Q: The target is the BolA protein from Alphaproteobacteria.

Target sequence: MTQSDNSPTVPVNAPQTGDRKTRIARILEQDLQPEILRIEDESHRHAGHGGWREGGETHYDIVVVASAFTGKSRIDRQRHINALLAEEFNTGLHALALTTLTPAEAAERGIA

Starting minibinder: MSEKRRDEILEKILDEFEKNGVPHTIDQLEQYVDEFEKMPGATSFDIYYKDGDTEIPFRIEVPPPQ

Predicted starting complex, target first:
């Protein structure tokens, strides 16, 4: 029998519970401290219309603007973020459309 | 091939994918480079990305080896 109901507990290891968007945001905020972070669940574009709900939280469009990217190649930025999100990939995240910019690069593109 | 050359080819793929908003993983990009390596002498290759029932081709131009 499990423990009694009303007790606050340490969170169980259940990365499949809760909102994947919120978990990704927290991970990226803690590591990169980005000046701009935009995350959109785009799973509906890739799961088919009738089935997206069952496969939801699988595809994300992410824009990250962080001074931490200064001096890093675009491929290394991709490697870094993919590694940060490894557990999410293990539990259902399928693919990312990443835009990874320094603040200077974001200013050149008009991203505020 | 060398890691430097792999990164050059990966950046070419990433250029096309970012331009078109194509979702991917870094492991997937690495796999495309592995497939290109099987084509000795090639200076370009096509990636066919599936978007639902549609395949979208991307032509990747590869810089000459050093």

A: Every verdict on binding here is a prediction drawn from a modelled interface, so neither structures nor outcomes are measured.

Q: What does the binder swap P23I do?

A: Pro23, in a binder loop, rests against the target's His46, His59, Ala95 and Leu96. Isoleucine is predicted to weaken binding. It keeps those neighbours and adds target Ala97, so the contacts do not explain the loss. Its branched side chain may suit the loop's shape less well.

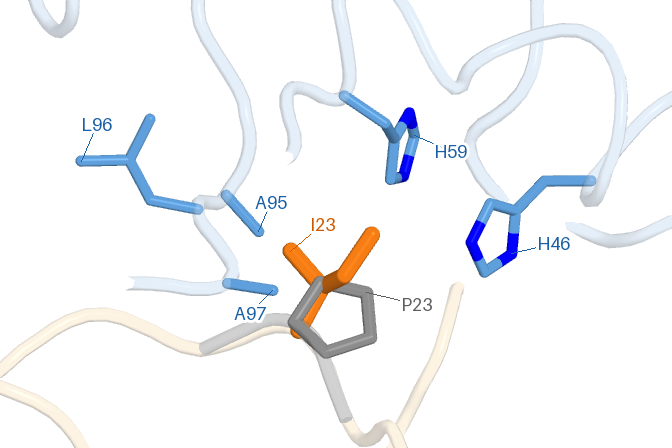
P23I is shown with target His46, His59, Ala95, Leu96 and Ala97 in blue, the old side chain in gray and the new one in orange. In every panel, a dashed line is a polar contact in that particular model; some don't hold up in repeat predictions, and the text doesn't count them.

Q: What about L14K?

A: Leu14, on the binder's first helix, lies against target Arg74, Ile75 and Gln78. The swap is predicted to weaken binding sharply, and no reliable bound arrangement emerges. Lysine probably spoils a hydrophobic contact while bringing positive charge close to Arg74.

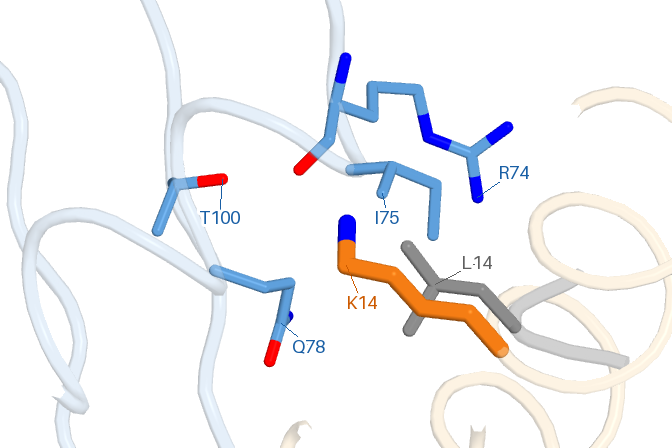
L14K is overlaid on the earlier pose, beside target Arg74, Ile75 and Gln78.

Q: And T25I?

A: The binder's loop residue Thr25 touches target Phe89. This variant is predicted to weaken binding. Isoleucine also reaches target His94 and Ala95, but binder Pro23 leaves target Leu96, and the backbone of binder Ile26 loses its hydrogen bond to target Asn82. The extra bulk may displace the loop.

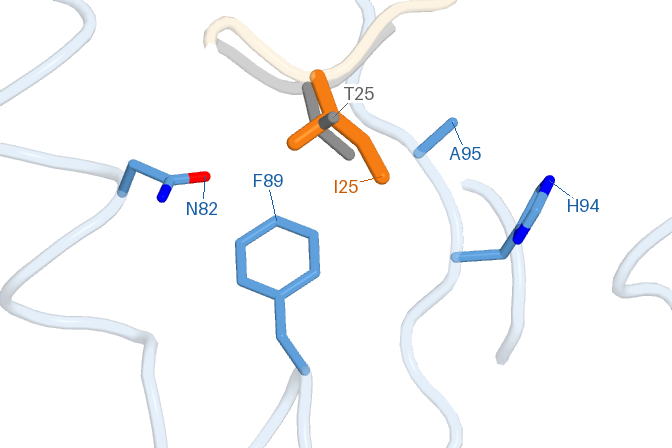
T25I appears with target Asn82, Phe89, His94 and Ala95.

Q: How does V22I fare?

A: Val22, in the same loop, only grazes target Leu96 and Ala97. Predicted binding is essentially unchanged. Isoleucine stays just as peripheral, so its added carbon seems to find nothing useful, and valine remains.

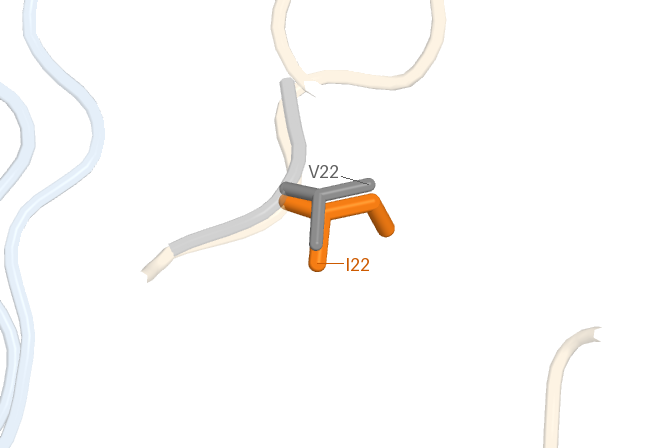
V22I is shown with no target residue near enough to draw.

Q: What happens with D51E?

A: Asp51, on the binder's first strand, brushes target His46. The swap is predicted to leave binding about level and is not kept. The longer glutamate meets target His49 instead, apparently exchanging one minor contact for another.

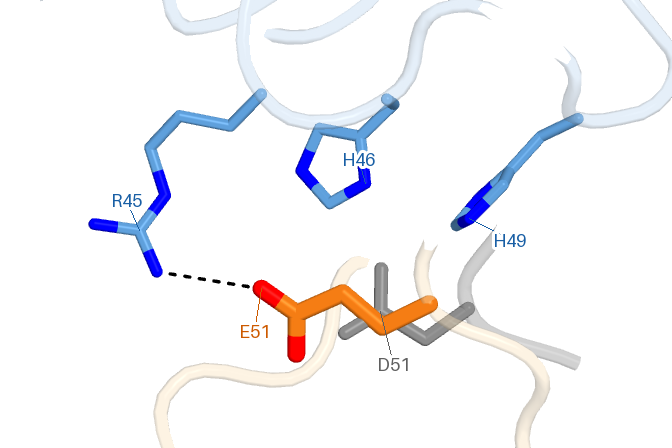
D51E is drawn near target Arg45, His46 and His49.

Q: What about D15N+E18Q+V22A+E30D?

A: Binder Asp15 and Glu18, on the first helix, form salt bridges with target Arg74, while Glu30, on the second, pairs with target Arg79. Binder Val22 skims target Leu96 and Ala97. Together the swaps are predicted to weaken binding. Asn15 and Gln18 now hydrogen-bond to Arg74, Gln18 also reaches the backbone of target Leu98, Asp30 keeps its bridge, and Ala22 grazes only Leu96. Removing negative charge around Arg74 may be the cost, even though binder Glu11 gains a bridge there, but no single swap can be blamed.

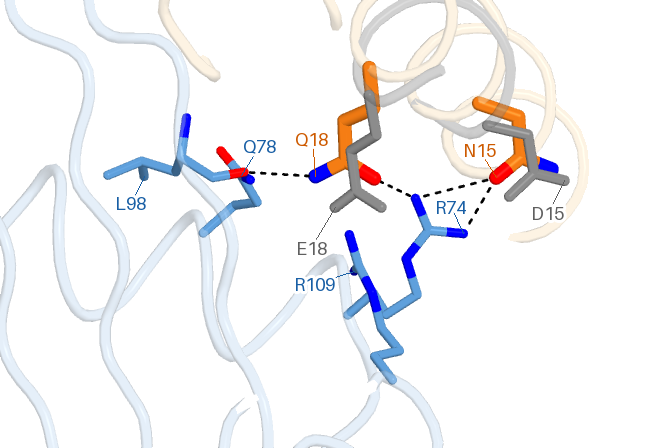
E18Q and D15N appear with target Arg74, Gln78, Leu98 and Arg109.

Q: And E18K by itself?

A: This reverses the charge of binder Glu18, a partner of target Arg74. Binding is predicted to weaken greatly, with no dependable placement of the binder. Repulsion between lysine and arginine is the likely cause.

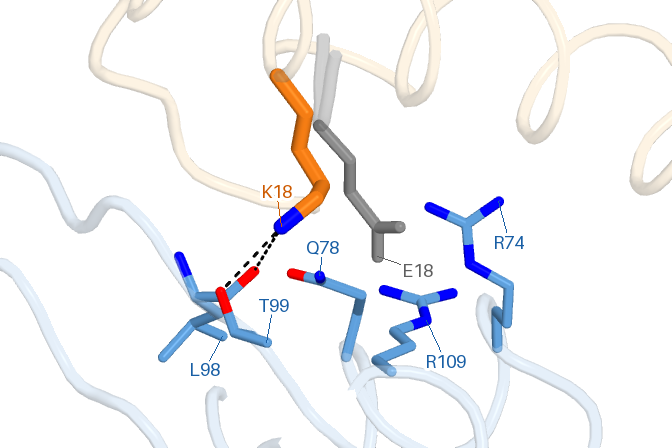
E18K is shown near target Arg74, Gln78, Leu98 and Arg109.

Q: What does L14Q do?

A: It puts a neutral, polar side chain where binder Leu14 meets target Arg74, Ile75 and Gln78. That is predicted to weaken binding. Glutamine still touches Arg74 and Ile75, and it hydrogen-bonds to Gln78 and the Arg74 backbone. Those bonds probably fail to repay the cost of taking an amide out of water.

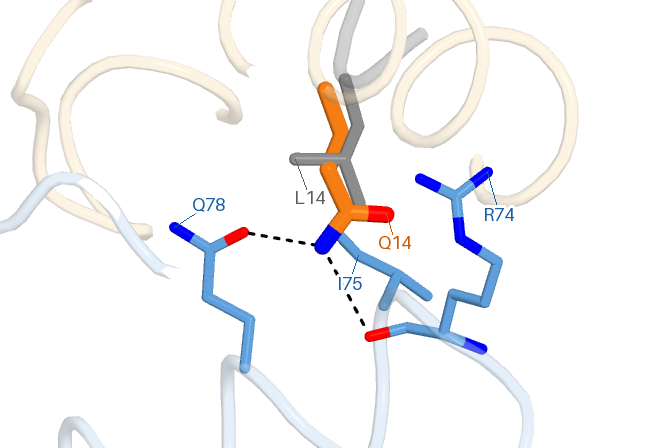
L14Q sits beside target Arg74, Ile75 and Gln78.

Q: How about L10Y?

A: Leu10, on the binder's first helix, leans on target Ile75. Predicted binding holds steady. Tyrosine keeps that contact, while changes elsewhere may cancel out: binder Glu11 and Glu18 gain salt bridges to target Arg74 and Arg109, respectively, and binder Asp7 loses its bridge to target Arg79. The starting design is still the running best.

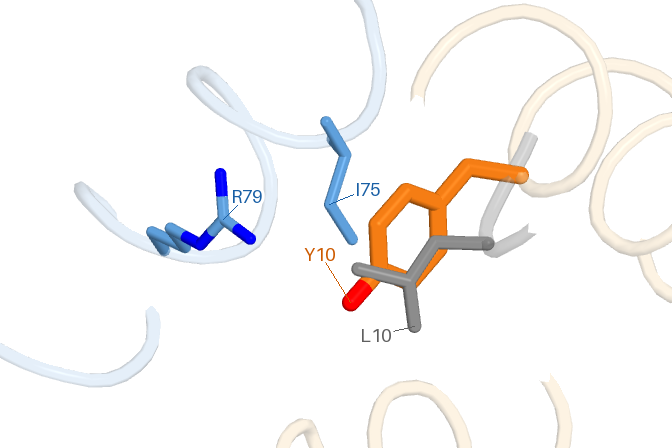
L10Y is drawn with target Ile75 and Arg79.

Q: What comes of P23H?

A: Binder Pro23 sits among target His46, His59, Ala95 and Leu96. Histidine is predicted to strengthen binding, making this the running best. It hydrogen-bonds to target His46 and Asp61 and lies against the strand residues His59, Tyr60, Ala95, Leu96 and Ala97. A flat ring with polar nitrogens seems to suit this mixed surface, although binder His24 loses its hydrogen bond to target Gln78.

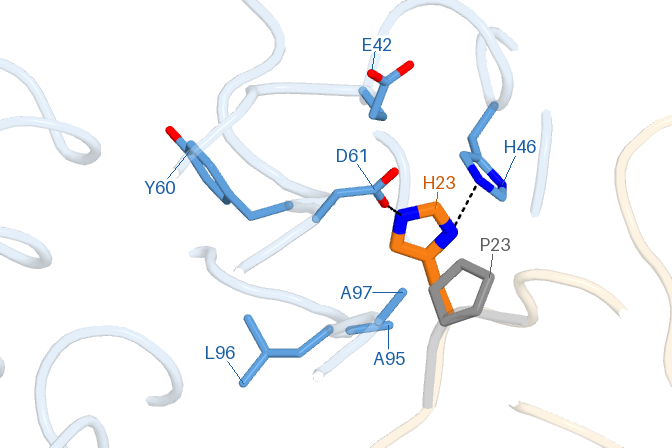
P23H appears among target His46, Tyr60, Asp61, Ala95, Leu96 and Ala97.

Q: With that in place, what does I26A do?

A: Ile26, on the binder's second helix, contacts target Arg79 and Asn82, and its backbone hydrogen-bonds to Asn82. Trimming it is predicted to weaken binding. Alanine keeps the same partners but presumably fills the space less well. Binder Asp7 also loses its bridge to Arg79, and binder Glu11 parts from target Ile75.

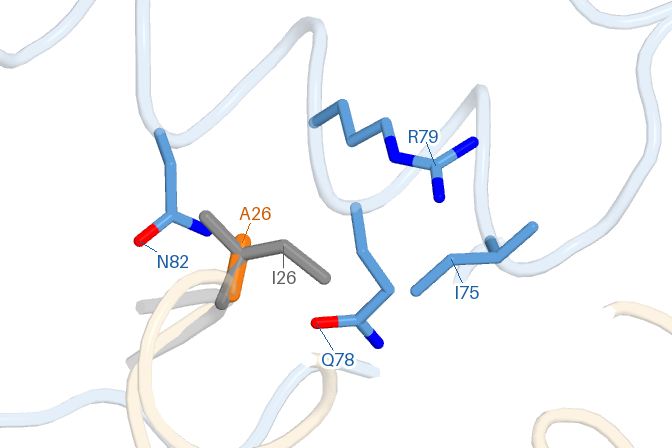
I26A is shown with target Ile75, Gln78, Arg79 and Asn82.

Q: And H23L?

A: Binder His23 covers the target's strands and hydrogen-bonds to its His46 and Asp61. With leucine, binding is predicted to weaken. The strand contacts survive but the hydrogen bonds vanish, suggesting that histidine's polar atoms matter beyond the space it fills.

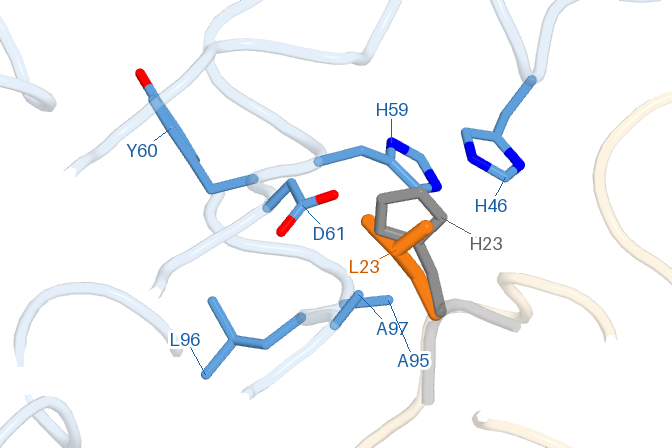
H23L is drawn among target His46, His59, Tyr60, Asp61 and Leu96.

Q: What about L14Y+V22I+H23A+D51N?

A: Binder Leu14 touches target Arg74, Ile75 and Gln78, and binder His23 bonds to target His46 and Asp61. At the margins, binder Val22 skims target Leu96 and Ala97, and binder Asp51 brushes target His46 and His49. The combination is predicted to weaken binding severely. Ala23 retains only target Ala95, Leu96 and Ala97. Tyr14 adds a hydrogen bond to the target's Leu98 backbone, Ile22 stays marginal, and Asn51 rests on His46. Losing histidine plausibly contributes, but the effects cannot be separated.

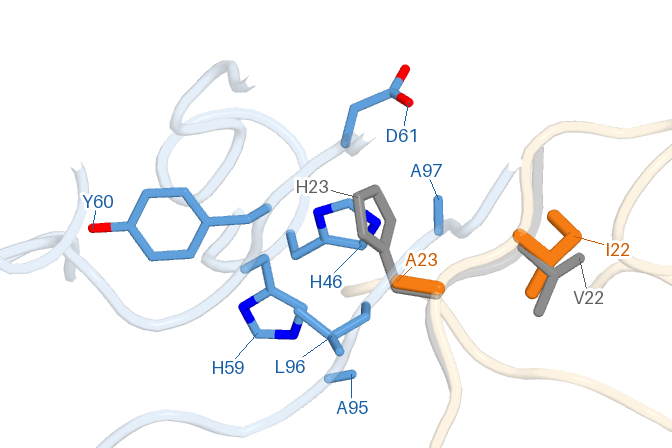
H23A and V22I appear with target His46, Asp61, Ala95, Leu96 and Ala97.

Q: What does V22A do alone?

A: Binder Val22 has only glancing contact with target Leu96 and Ala97. Alanine is predicted to strengthen binding, and it joins His23 in the running best. The contacts do not explain why: alanine is equally peripheral, and binder Arg6 even moves near the like-charged target Arg79.

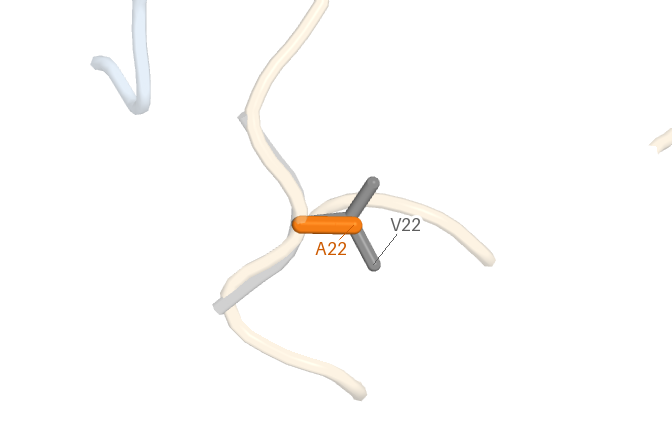
V22A is shown without target residues, as none lies close enough.

Q: How does E18Q+H24Y+F36W+G52D fare?

A: Binder Glu18 pairs with target Arg74. In the current model, the binder's loop residue His24 hydrogen-bonds to target Gln78 and the Leu96 backbone. Phe36, on the binder's second helix, has no lasting target contact, and the backbone of Gly52, in a binder loop, bonds to target His49.

The set is predicted to strengthen binding and is carried forward whole. Gln18 hydrogen-bonds to Arg74 and the backbone of target Leu98. Tyr24 keeps the Gln78 bond and the backbone pairing with Leu96, lies against both residues, and also bonds to the Leu98 backbone. Neither Trp36 nor Asp52 steadily touches the target. The new contacts at positions 18 and 24 are a plausible explanation, but no swap is isolated.

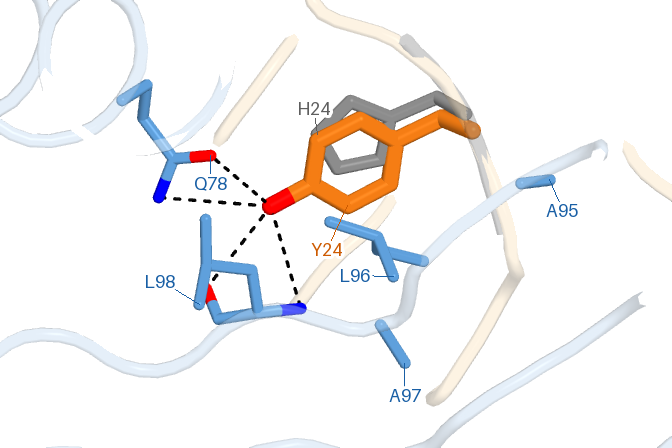
H24Y is drawn with target Gln78, Ala95, Leu96, Ala97 and Leu98.

Q: What about D7Y?

A: Asp7, on the binder's first helix, touches target Ile75 and bridges to Arg79, while lying near the target's negatively charged Asp76. Tyrosine is predicted to weaken binding. It spreads over target Ser73, Ile75, Asp76 and Arg79, hydrogen-bonding to Asp76 and Arg79. However, the salt bridge goes and binder Leu14 loses Ile75, which may outweigh the wider contact.

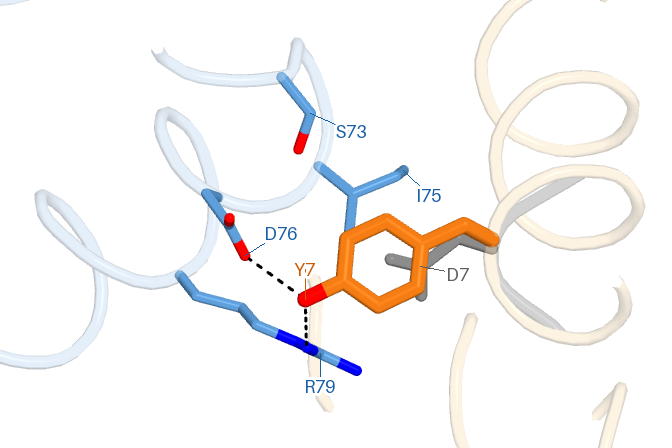
D7Y appears beside target Ser73, Ile75, Asp76 and Arg79.

Q: And D7E+H23Q+Y24D+T25I?

A: Binder Asp7 pairs with target Arg79. In the binder's loop, His23 bonds to target His46 and Asp61, Tyr24 engages target Gln78, Leu96 and Leu98, and Thr25 touches target Phe89. Binding is predicted to weaken drastically, and the model offers no trustworthy arrangement from which to read contacts. Replacing so much of the loop probably disrupts its fit. T25I alone is unfavorable in the starting design, but each swap's share here is unknown.

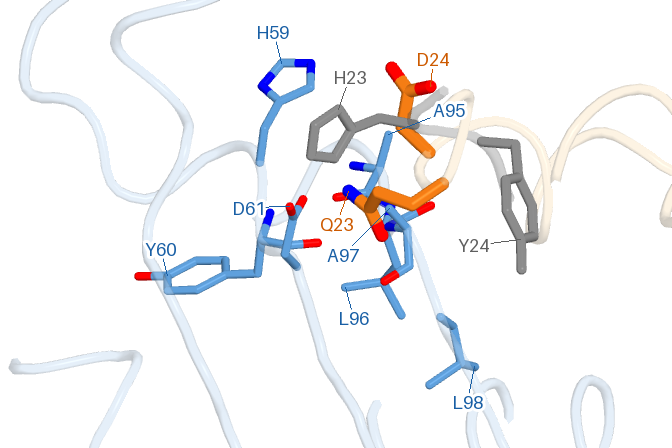
H23Q and Y24D are overlaid on the earlier pose, near target His59, Tyr60, Asp61, Leu96 and Leu98.

Q: Which design is best overall?

A: The one carrying E18Q+V22A+P23H+H24Y+F36W+G52D, which together are predicted to strengthen binding greatly over the start, with a confidently modelled interface.

Final sequence: MSEKRRDEILEKILDEFQKNGAHYTIDQLEQYVDEWEKMPGATSFDIYYKDDDTEIPFRIEVPPPQ

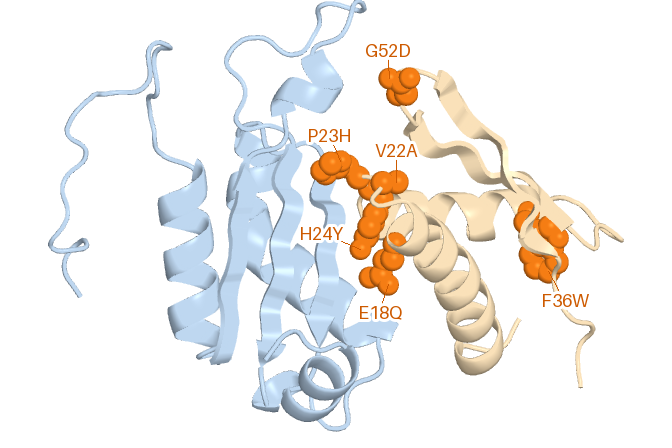
The whole final complex shows the target in pale blue, the binder in pale orange and the side chains changed from the start as orange spheres.

Q: What does this target want from a binder?

A: The predictions favor a binder loop that combines close packing with hydrogen bonds along the target's strands. At position 23, histidine reaches target His46 and Asp61 and does better than proline or leucine, while isoleucine falls below proline. Position 24 pairs its backbone with target Leu96, and tyrosine fits there, though its support comes from a combined variant. On either side, small Ala22 and Thr25 are preferred.

On the binder's helices, the predictions favor hydrophobic Leu14 against target Ile75 and Gln78, leucine or tyrosine at position 10, and full-sized Ile26 against target Arg79 and Asn82. The target's arginines suit acidic or neutral polar partners: binder Asp7 and Glu30 for Arg79, and Asp15 and Gln18 for Arg74.

They disfavor lysine facing Arg74, a polar replacement for Leu14, shrinking Ile26, and added bulk at binder positions 7 or 25. Extra contacts alone are a poor guide, since several variants gain them and are still predicted to weaken binding.